# Nanobody Side Chains Against Dynein Light Chain Tctex-type 1

The target is dynein light chain Tctex-type 1 from a land plant, possibly one domain of the protein: MPPKENEDAMFILDEIKTVIKDSIDEAIGSQQFNHDKVTHWTNGVSESCIKRLAVLNKPFKYVVTTVIMQKNGAGMIMATSCFWDKAADGSNTIRWENKTMYVIVTVFGAAI

The binder is a nanobody of 112 residues, and this is the design it started from: EVQLVESGGGLVQAGGSLRLSCVASGITIRFDLLAWYRQPPGNERDWVATIADDVTLYADSVKGRFTVSRDNAKNTLYLQMNSLEPEDTATYYCWDRDNNIWGQGTLVTVSS

Predicted complex (target, then binder):
Amino acid sequence: MPPKENEDAMFILDEIKTVIKDSIDEAIGSQQFNHDKVTHWTNGVSESCIKRLAVLNKPFKYVVTTVIMQKNGAGMIMATSCFWDKAADGSNTIRWENKTMYVIVTVFGAAI
Amino acid sequence: EVQLVESGGGLVQAGGSLRLSCVASGITIRFDLLAWYRQPPGNERDWVATIADDVTLYADSVKGRFTVSRDNAKNTLYLQMNSLEPEDTATYYCWDRDNNIWGQGTLVTVSS
Repeated sequence: MPPKENEDAMFILDEIKTVIKDSIDEAIGSQQFNHDKVTHWTNGVSESCIKRLAVLNKPFKYVVTTVIMQKNGAGMIMATSCFWDKAADGSNTIRWENKTMYVIVTVFGAAI
Repeated sequence: EVQLVESGGGLVQAGGSLRLSCVASGITIRFDLLAWYRQPPGNERDWVATIADDVTLYADSVKGRFTVSRDNAKNTLYLQMNSLEPEDTATYYCWDRDNNIWGQGTLVTVSS
């Protein structure tokens, strides 16, 4: 009953999900929206994600996008489209929120 | 001969603790990306935790209760499991992702 042998080259969604959540927690924690800090947080989340992804030592190129949006009644629709190898490449998006803001992070991994 | 051997599994009451060990022979795991997976009875294998260099990642279901660590002098990977729940019942496997080697597993049974 061992796990499948060919998973070592796959984009592992559960690991990426955890990378994103830990990066948000490290950069923002429990803080509420603050116009003076939002650029710093956006960069911090993205950089934290990249640092963690680089240690995973996988044959992937990564792209990380981070969006922080104040809750003010406006709607937002976000979509992604990729032309790639669905069996080898992947992405994961985490929608995080607190009382005053949304934080939306997507990690794209393209196998090389 | 290269192998990973898990030990430390057994029967434990809910709320209890166990420490799993994964001893490597024939390779040095010091710089490898290592992971713990578990397979609950009759279910697919689930990711539990990953350690690479200084980075540790955990599945949501175990975060705060399980700790992965490595002792390079003993060439051994550990999983400390605290506050065990019946849902943690599974066969636990260690995986060296860089060499694509799995252990044979150690059974953990958590009774209510």

Residues are numbered sequentially along each chain. All structures and outcomes here are computed, not measured: each reported effect rests on how a structure prediction model rated the interface.

The site lies mainly on two target helices. The first offers many acids (Glu5, Asp8, Asp14, Glu15, Asp22), with Lys17, Lys21 and small or greasy residues among them. The second offers Arg52, Val55 and Leu56, followed by a loop with Asn57 and Lys58. In the starting model, the binder's Leu57 lay against target Thr18 and Val19, its Ala52 and Val55 met target Val55, and its Arg97 paired with target Glu15. Binder Asp60 and Lys63 formed salt bridges with target Lys21 and Asp22.

Each candidate below was compared with the current lead, the best design up to that point.

## 1. L34A/R97L

Leu34, in CDR1, had no steady contact with the target. Arg97, in CDR3, formed a salt bridge with target Glu15 and lay against Asp8 and Lys58, the latter a like charge.

Following L34A/R97L, the modelled binder–target complex showed impaired binding. The starting design stayed the current lead. The model gave no reliable placement for either new side chain. Leucine cannot replace arginine's charge beside Glu15, which may have contributed.

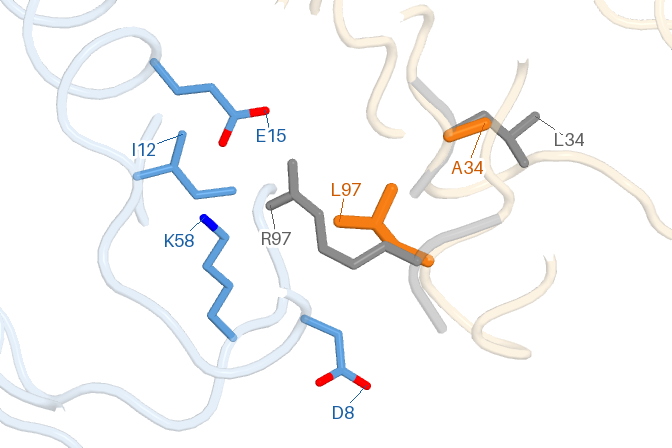
Binder changes R97L and L34A laid onto the earlier pose, near target Asp8, Ile12, Glu15 and Lys58; old side chains are gray, new ones orange and target residues blue. In every panel, a dashed line is a polar contact in that particular model; a bond that most other predictions lack is treated as absent in the text.

## 2. A52Q/L57I/R97F

Three binder positions changed. Ala52 touched target Val55, Leu57 covered target Thr18 and Val19, and Arg97 held its salt bridge with target Glu15.

The model suggested that A52Q/L57I/R97F left affinity for the target lower than before, so the current lead was kept. No new contact could be read with confidence. Phenylalanine is large but uncharged, so the pairing with Glu15 was probably lost; the other two changes may have mattered as much.

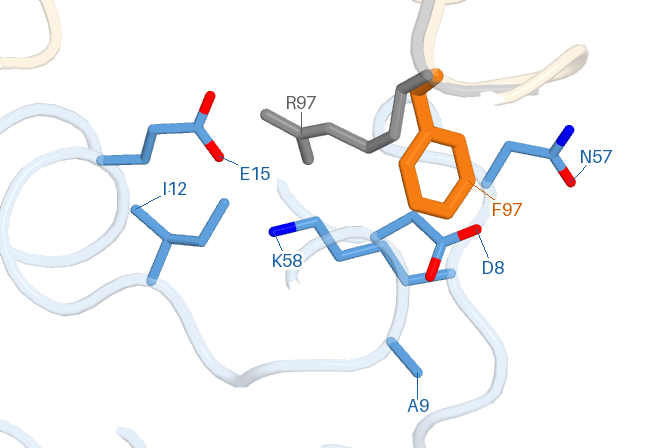
Binder change R97F laid onto the earlier pose, with target Asp8, Ala9, Ile12, Glu15, Asn57 and Lys58.

## 3. A52Y/R97S

Here the small Ala52, against target Val55, became tyrosine, and Arg97, the partner of target Glu15, became serine.

In the event of A52Y/R97S, affinity for the target would probably decrease, according to the model. The current lead did not change. Neither new residue had a dependable position. Serine is polar but carries no charge, a plausible handicap next to an acid, though the bulkier Tyr52 could equally be to blame.

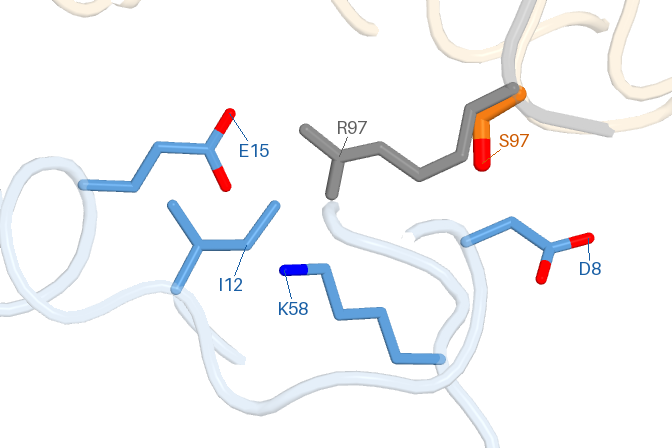
Binder change R97S laid onto the earlier pose, with target Asp8, Ile12, Glu15 and Lys58.

## 4. A52K/L57Y/N100W

Ala52 and Leu57, both in CDR2, met target Val55 and the Thr18/Val19 pair respectively. Asn100, in CDR3, only grazed target Glu5 and Asp8.

Predicted affinity class for A52K/L57Y/N100W: compromised. The candidate was set aside. Its interface was too uncertain to show what the new side chains touched. All three were larger than those they replaced, so crowding is a reasonable guess, but the changes cannot be separated.

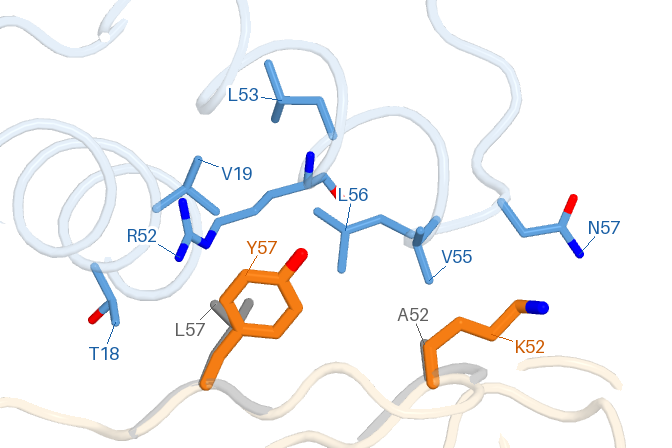
Binder changes L57Y and A52K laid onto the earlier pose, with target Thr18, Val19, Arg52, Leu53, Val55, Leu56 and Asn57.

## 5. L34M

This single change replaced Leu34, which had no steady target contact, with another greasy residue.

Summary line: L34M and predicted binding to the target. Direction: upward. The candidate became the current lead. Met34 made no steady target contact either. Elsewhere, binder Arg45 gained contact with target Pro2, while binder Trp47 lost its hydrogen bond to target Glu15. These contacts do not explain the gain; an indirect effect within the nanobody is possible.

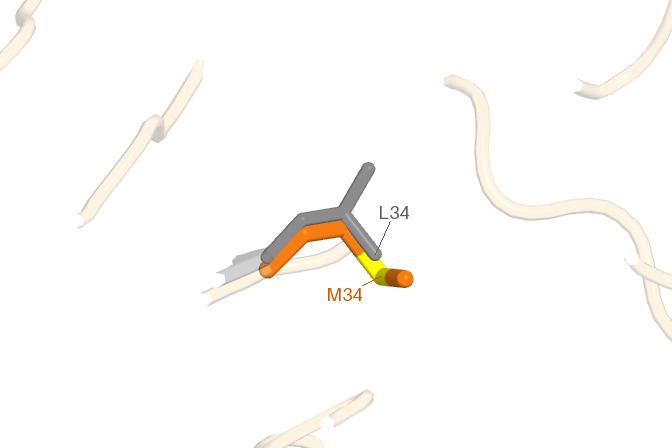
Binder change L34M, with no target residue close enough to be drawn.

## 6. L57Y/Y58F

Leu57 now covered target Leu56 as well as Thr18 and Val19. Its neighbor Tyr58 made a hydrogen bond to target Thr18 through its backbone.

Following L57Y/Y58F, the modelled complex showed severely impaired binding, and the lead with Met34 was retained. Neither aromatic residue could be placed with confidence. Tyrosine is bulkier and more polar than leucine, which may suit this greasy contact poorly, but Phe58 changed alongside it.

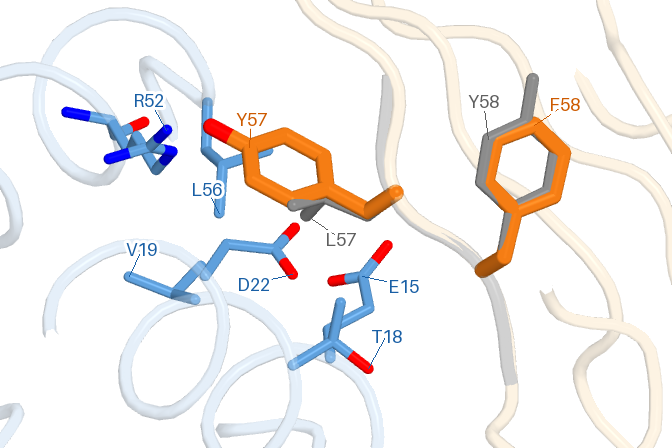
Binder changes L57Y and Y58F laid onto the earlier pose, with target Glu15, Thr18, Val19, Asp22, Arg52 and Leu56.

## 7. M34V/R97G

Met34 had no steady target contact. Arg97 still formed its salt bridge with target Glu15 and lay against Asp8.

The model suggested that M34V/R97G left affinity for the target far lower than before. The current lead stood. No trustworthy contacts emerged for Val34 or Gly97. Glycine has no side chain with which to meet Glu15, a likely part of the loss, while the share due to Val34 is unknown.

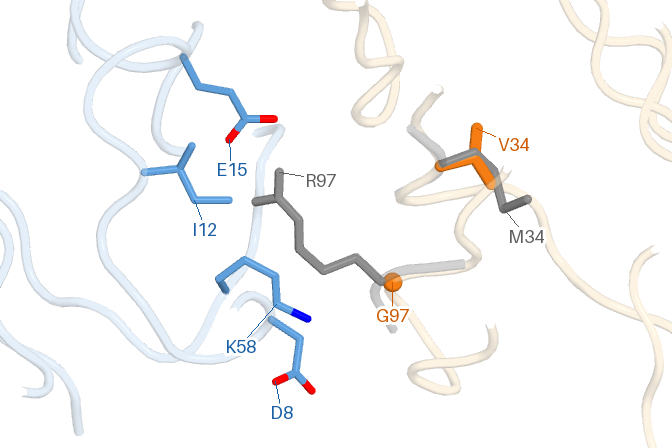
Binder changes R97G and M34V laid onto the earlier pose, with target Asp8, Ile12, Glu15 and Lys58.

## 8. L33V/N100H

Leu33, in CDR1, rested on target Leu56. Asn100 made only slight contact with target Glu5 and Asp8.

In the event of L33V/N100H, affinity for the target would probably increase, by the model's estimate. Both changes were carried forward in a new current lead. Val33 kept the contact with Leu56, while His100 just brushed Asp8. Binder Ala52 also reached target Leu56. Valine is smaller yet still greasy, which may explain why that contact survived; the gain belongs to the pair.

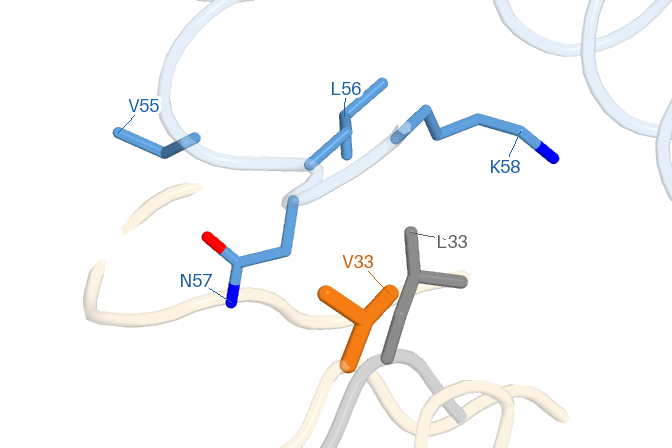
Binder change L33V, with target Val55, Leu56, Asn57 and Lys58.

## 9. A52Y/D98Y

Ala52 now touched both target Val55 and Leu56. Asp98, in CDR3, had no steady target contact.

Predicted affinity class for A52Y/D98Y: badly compromised. The current lead was unchanged. The model could not settle either tyrosine. The space around Ala52 may be too tight for a large ring, although D98Y could have contributed.

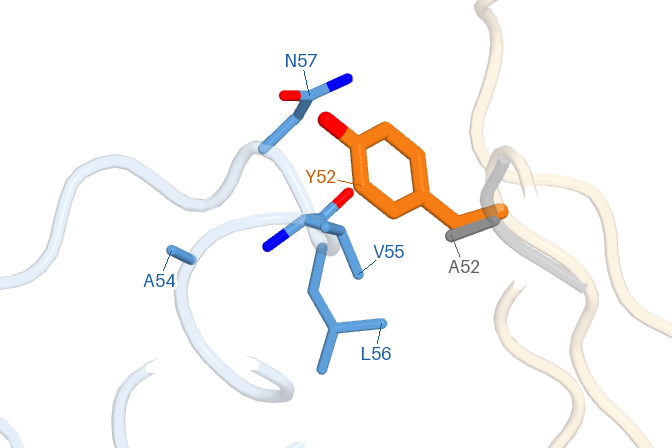
Binder change A52Y laid onto the earlier pose, with target Ala54, Val55, Leu56 and Asn57.

## 10. A52I

Ala52 changed alone this time, from a small greasy residue to a larger one, at the same contact with target Val55 and Leu56.

Summary line: A52I and predicted binding to the target. Direction: steeply downward. Ala52 therefore stayed in the lead. The new contacts were not reliable enough to describe. Since isoleucine is also greasy, its extra size is the likelier problem, and here no second change clouds the result.

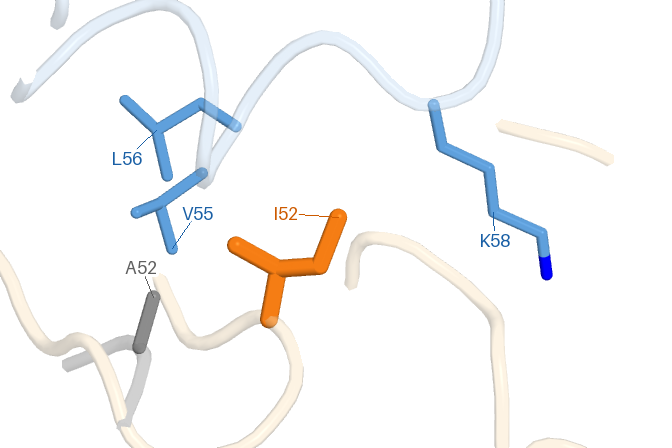
Binder change A52I, with target Val55, Leu56 and Lys58.

## 11. W95F/R97K

Trp95, in CDR3, lay against target Asp8, and Arg97 paired with target Glu15. Phenylalanine kept an aromatic ring at the first position, and lysine kept a positive charge at the second.

Following W95F/R97K, the modelled complex showed greatly impaired binding, and the candidate was dropped. Neither replacement had a confident position. Phenylalanine offers less surface than tryptophan, one possible cause, but the joint test cannot say which change did more harm.

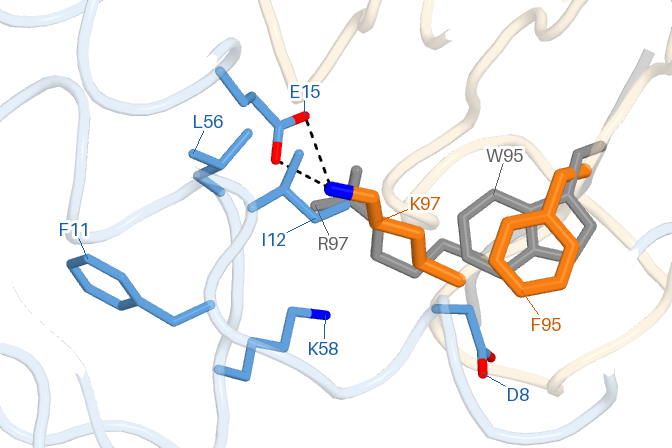
Binder changes R97K and W95F, with target Asp8, Phe11, Ile12, Glu15, Leu56 and Lys58.

## 12. T50Y/L57Y/D98P

Thr50, in CDR2, hydrogen-bonded to target Glu15. Leu57 covered target Thr18, Val19 and Leu56, and Asp98 had no steady target contact.

The model suggested that T50Y/L57Y/D98P left affinity for the target much lower than before. The current lead held. None of the three new residues could be located with assurance. Two bulky tyrosines in CDR2 may have disturbed the close fit, but proline in CDR3 cannot be excluded.

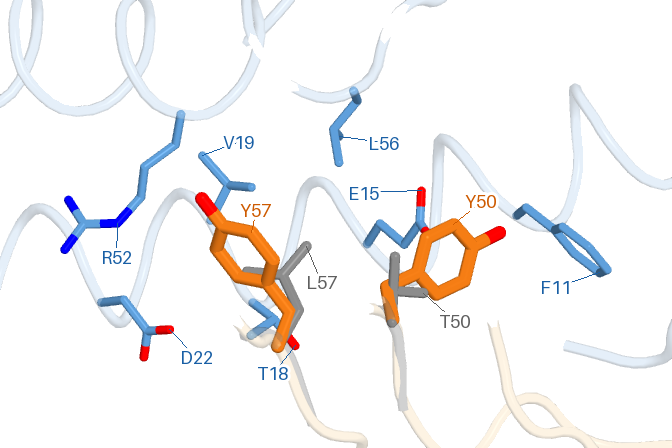
Binder changes L57Y and T50Y laid onto the earlier pose, with target Phe11, Glu15, Thr18, Val19, Asp22, Arg52 and Leu56.

## 13. V55M/H100R

The binder's Val55 touched the target's own Val55. His100 made slight contact with target Asp8.

In the event of V55M/H100R, affinity for the target would probably increase, the model indicated. The candidate became the current lead. Met55 now met target Arg52 and Leu56, while Arg100 still only skimmed Asp8. Binder Arg97 gained target Met10, and Ala52 lost Leu56. Methionine's greater length plausibly helped it reach the new neighbors, but credit for the gain is shared.

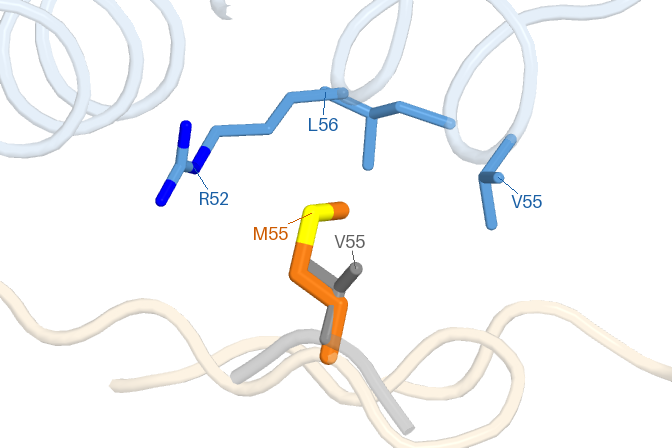
Binder change V55M, with target Arg52, Val55 and Leu56.

## 14. V33G/Y58I/N99S

Val33 rested on target Leu56, and Tyr58 gave a backbone hydrogen bond to target Thr18. Asn99, in CDR3, had no steady target contact.

Predicted affinity class for V33G/Y58I/N99S: improved. All three changes entered the current lead. Gly33 and Ser99 had no steady target contact, and Ile58 merely grazed Thr18. Elsewhere, binder Trp95 gained target Met10 and Lys58, and Ala52 regained Leu56; Thr50, Leu57 and Arg97 each lost a contact. The gain may reflect this rearrangement, but the contacts do not single out a change.

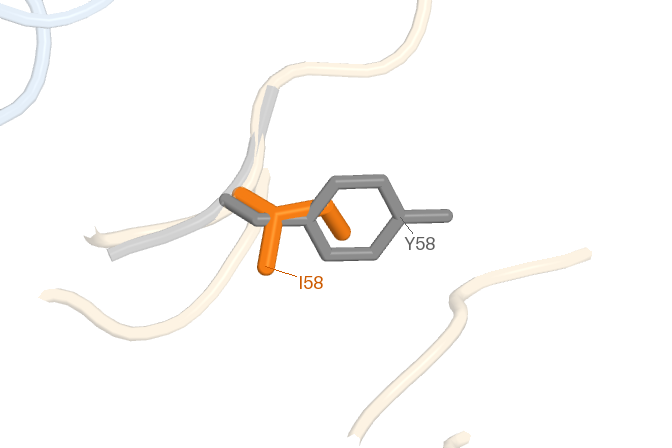
Binder change Y58I, with no target residue close enough to be drawn.

## 15. M55W/W95M

Met55 lay against target Arg52, Val55 and Leu56. Trp95 covered target Ala9, Met10 and Lys58.

Summary line: M55W/W95M and predicted binding to the target. Direction: sharply downward. The lead kept Met55 and Trp95. Trp55 touched the same three residues as before, whereas Met95 had no steady target contact. Binder Ala52 also lost target Val55 and Leu56, despite new salt bridges from Asp54 to target Lys51 and Arg97 to Glu15. Losing tryptophan's broad surface at 95 is the likelier cause, though Trp55 is not cleared.

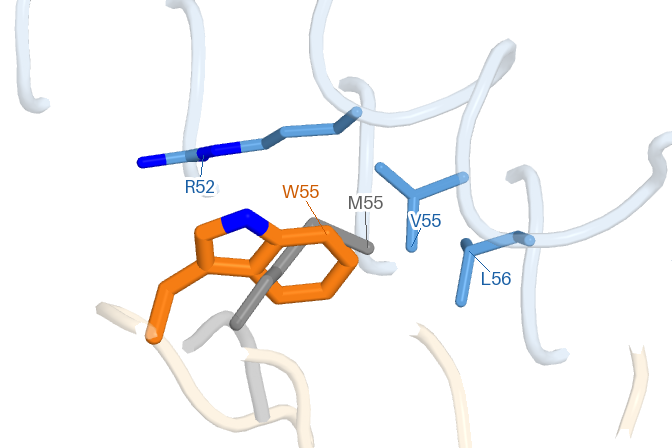
Binder change M55W, with target Arg52, Val55 and Leu56.

## 16. L57V/I58G

Leu57 covered target Thr18 and Val19, and Ile58 lightly touched Thr18. Both were made smaller.

Following L57V/I58G, the modelled complex showed drastically impaired binding, leaving the current lead in place. No firm contacts could be assigned to Val57 or Gly58. Both replacements offer less greasy surface, which may have weakened this edge, but their effects were not separated.

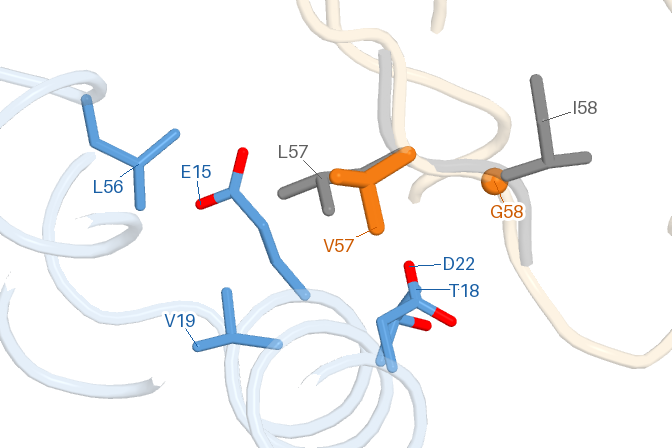
Binder changes L57V and I58G laid onto the earlier pose, with target Glu15, Thr18, Val19, Asp22 and Leu56.

## 17. T50R/I101Y

Thr50 hydrogen-bonded to target Glu15. Ile101, in CDR3, had no steady target contact.

The model suggested that T50R/I101Y left affinity for the target far lower than before, and the candidate was rejected. Arg50 formed salt bridges with target Glu7 and Glu15 but also sat near the like charge of Lys58; Tyr101 lay against target Lys4. Meanwhile, binder Trp95 lost Ala9 and Met10, and Ala52 lost Leu56. Arginine's bulk may have displaced these neighbors, outweighing the added charge pairs.

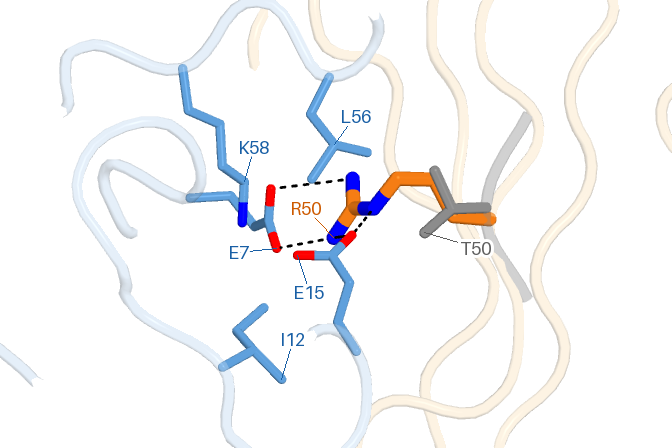
Binder change T50R, with target Glu7, Ile12, Glu15, Leu56 and Lys58.

## 18. M55L/R100D/I101V

Met55 still met target Arg52, Val55 and Leu56. Arg100 now hydrogen-bonded to target Asn6 and lay against Met10, while Ile101 had no steady target contact.

In the event of M55L/R100D/I101V, affinity for the target would probably decrease greatly, the model indicated. The current lead survived. Leu55 lost Leu56, Asp100 only grazed target Lys4, and Val101 remained without steady contact. A negative charge at 100 probably suits this acid-rich surface poorly, but Leu55 may share the blame.

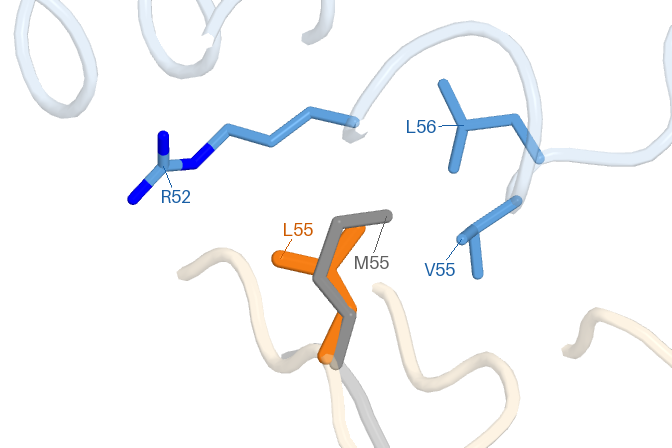
Binder change M55L, with target Arg52, Val55 and Leu56.

## The Overall Best Design

The best design was the lead formed at candidate 14. It differed from the start by L33G, L34M, V55M, Y58I, N99S and N100R, and its predicted binding was far better than the starting design's: EVQLVESGGGLVQAGGSLRLSCVASGITIRFDGMAWYRQPPGNERDWVATIADDMTLIADSVKGRFTVSRDNAKNTLYLQMNSLEPEDTATYYCWDRDSRIWGQGTLVTVSS

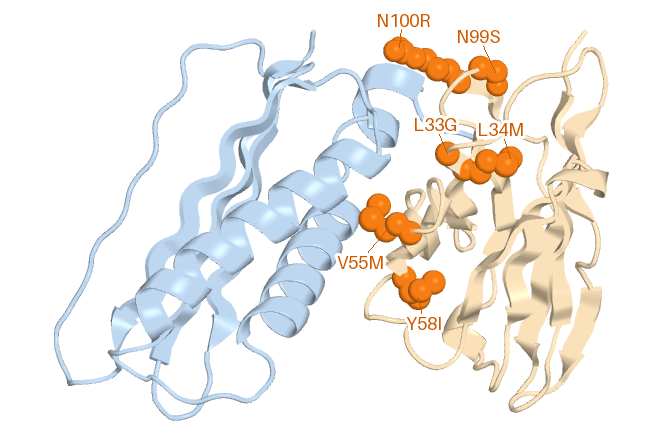
The whole final complex, with the target pale blue, the binder pale orange and the side chains that differ from the start shown as orange spheres.

## What This Target Wants From a Binder

The predictions favor a compact, greasy CDR2. Position 52 wants alanine: every larger replacement fared worse, and isoleucine did so alone. Position 57 favors leucine against target Thr18 and Val19; isoleucine, valine and tyrosine all accompanied losses, always with other changes. Methionine looks best at 55, again from combined tests. Threonine at 50 suits target Glu15, while tyrosine and arginine there came with losses.

In CDR3, tryptophan at 95 should keep its broad contact with target Ala9, Met10 and Lys58. Arginine at 97 is also favored: leucine, phenylalanine, serine, glycine and even lysine appeared only in weaker candidates. Its role shifted, however, from pairing with Glu15 to a side-chain hydrogen bond with the backbone of target Leu56. At 100, arginine reached target Asn6 and Met10, and aspartate is best avoided.

Contact is not everything. Methionine at 34 helped on its own without touching the target, and glycine at 33 belonged to an improved trio despite losing a contact. Binder Trp47, Asp60, Lys63 and Trp102 also line the predicted interface, but they were never varied, so their importance remains untested. Overall, the predictions favor keeping small residues where space is tight, greasy ones against the helices and positive charge near the acids, while avoiding extra bulk in CDR2, even when it brings new salt bridges.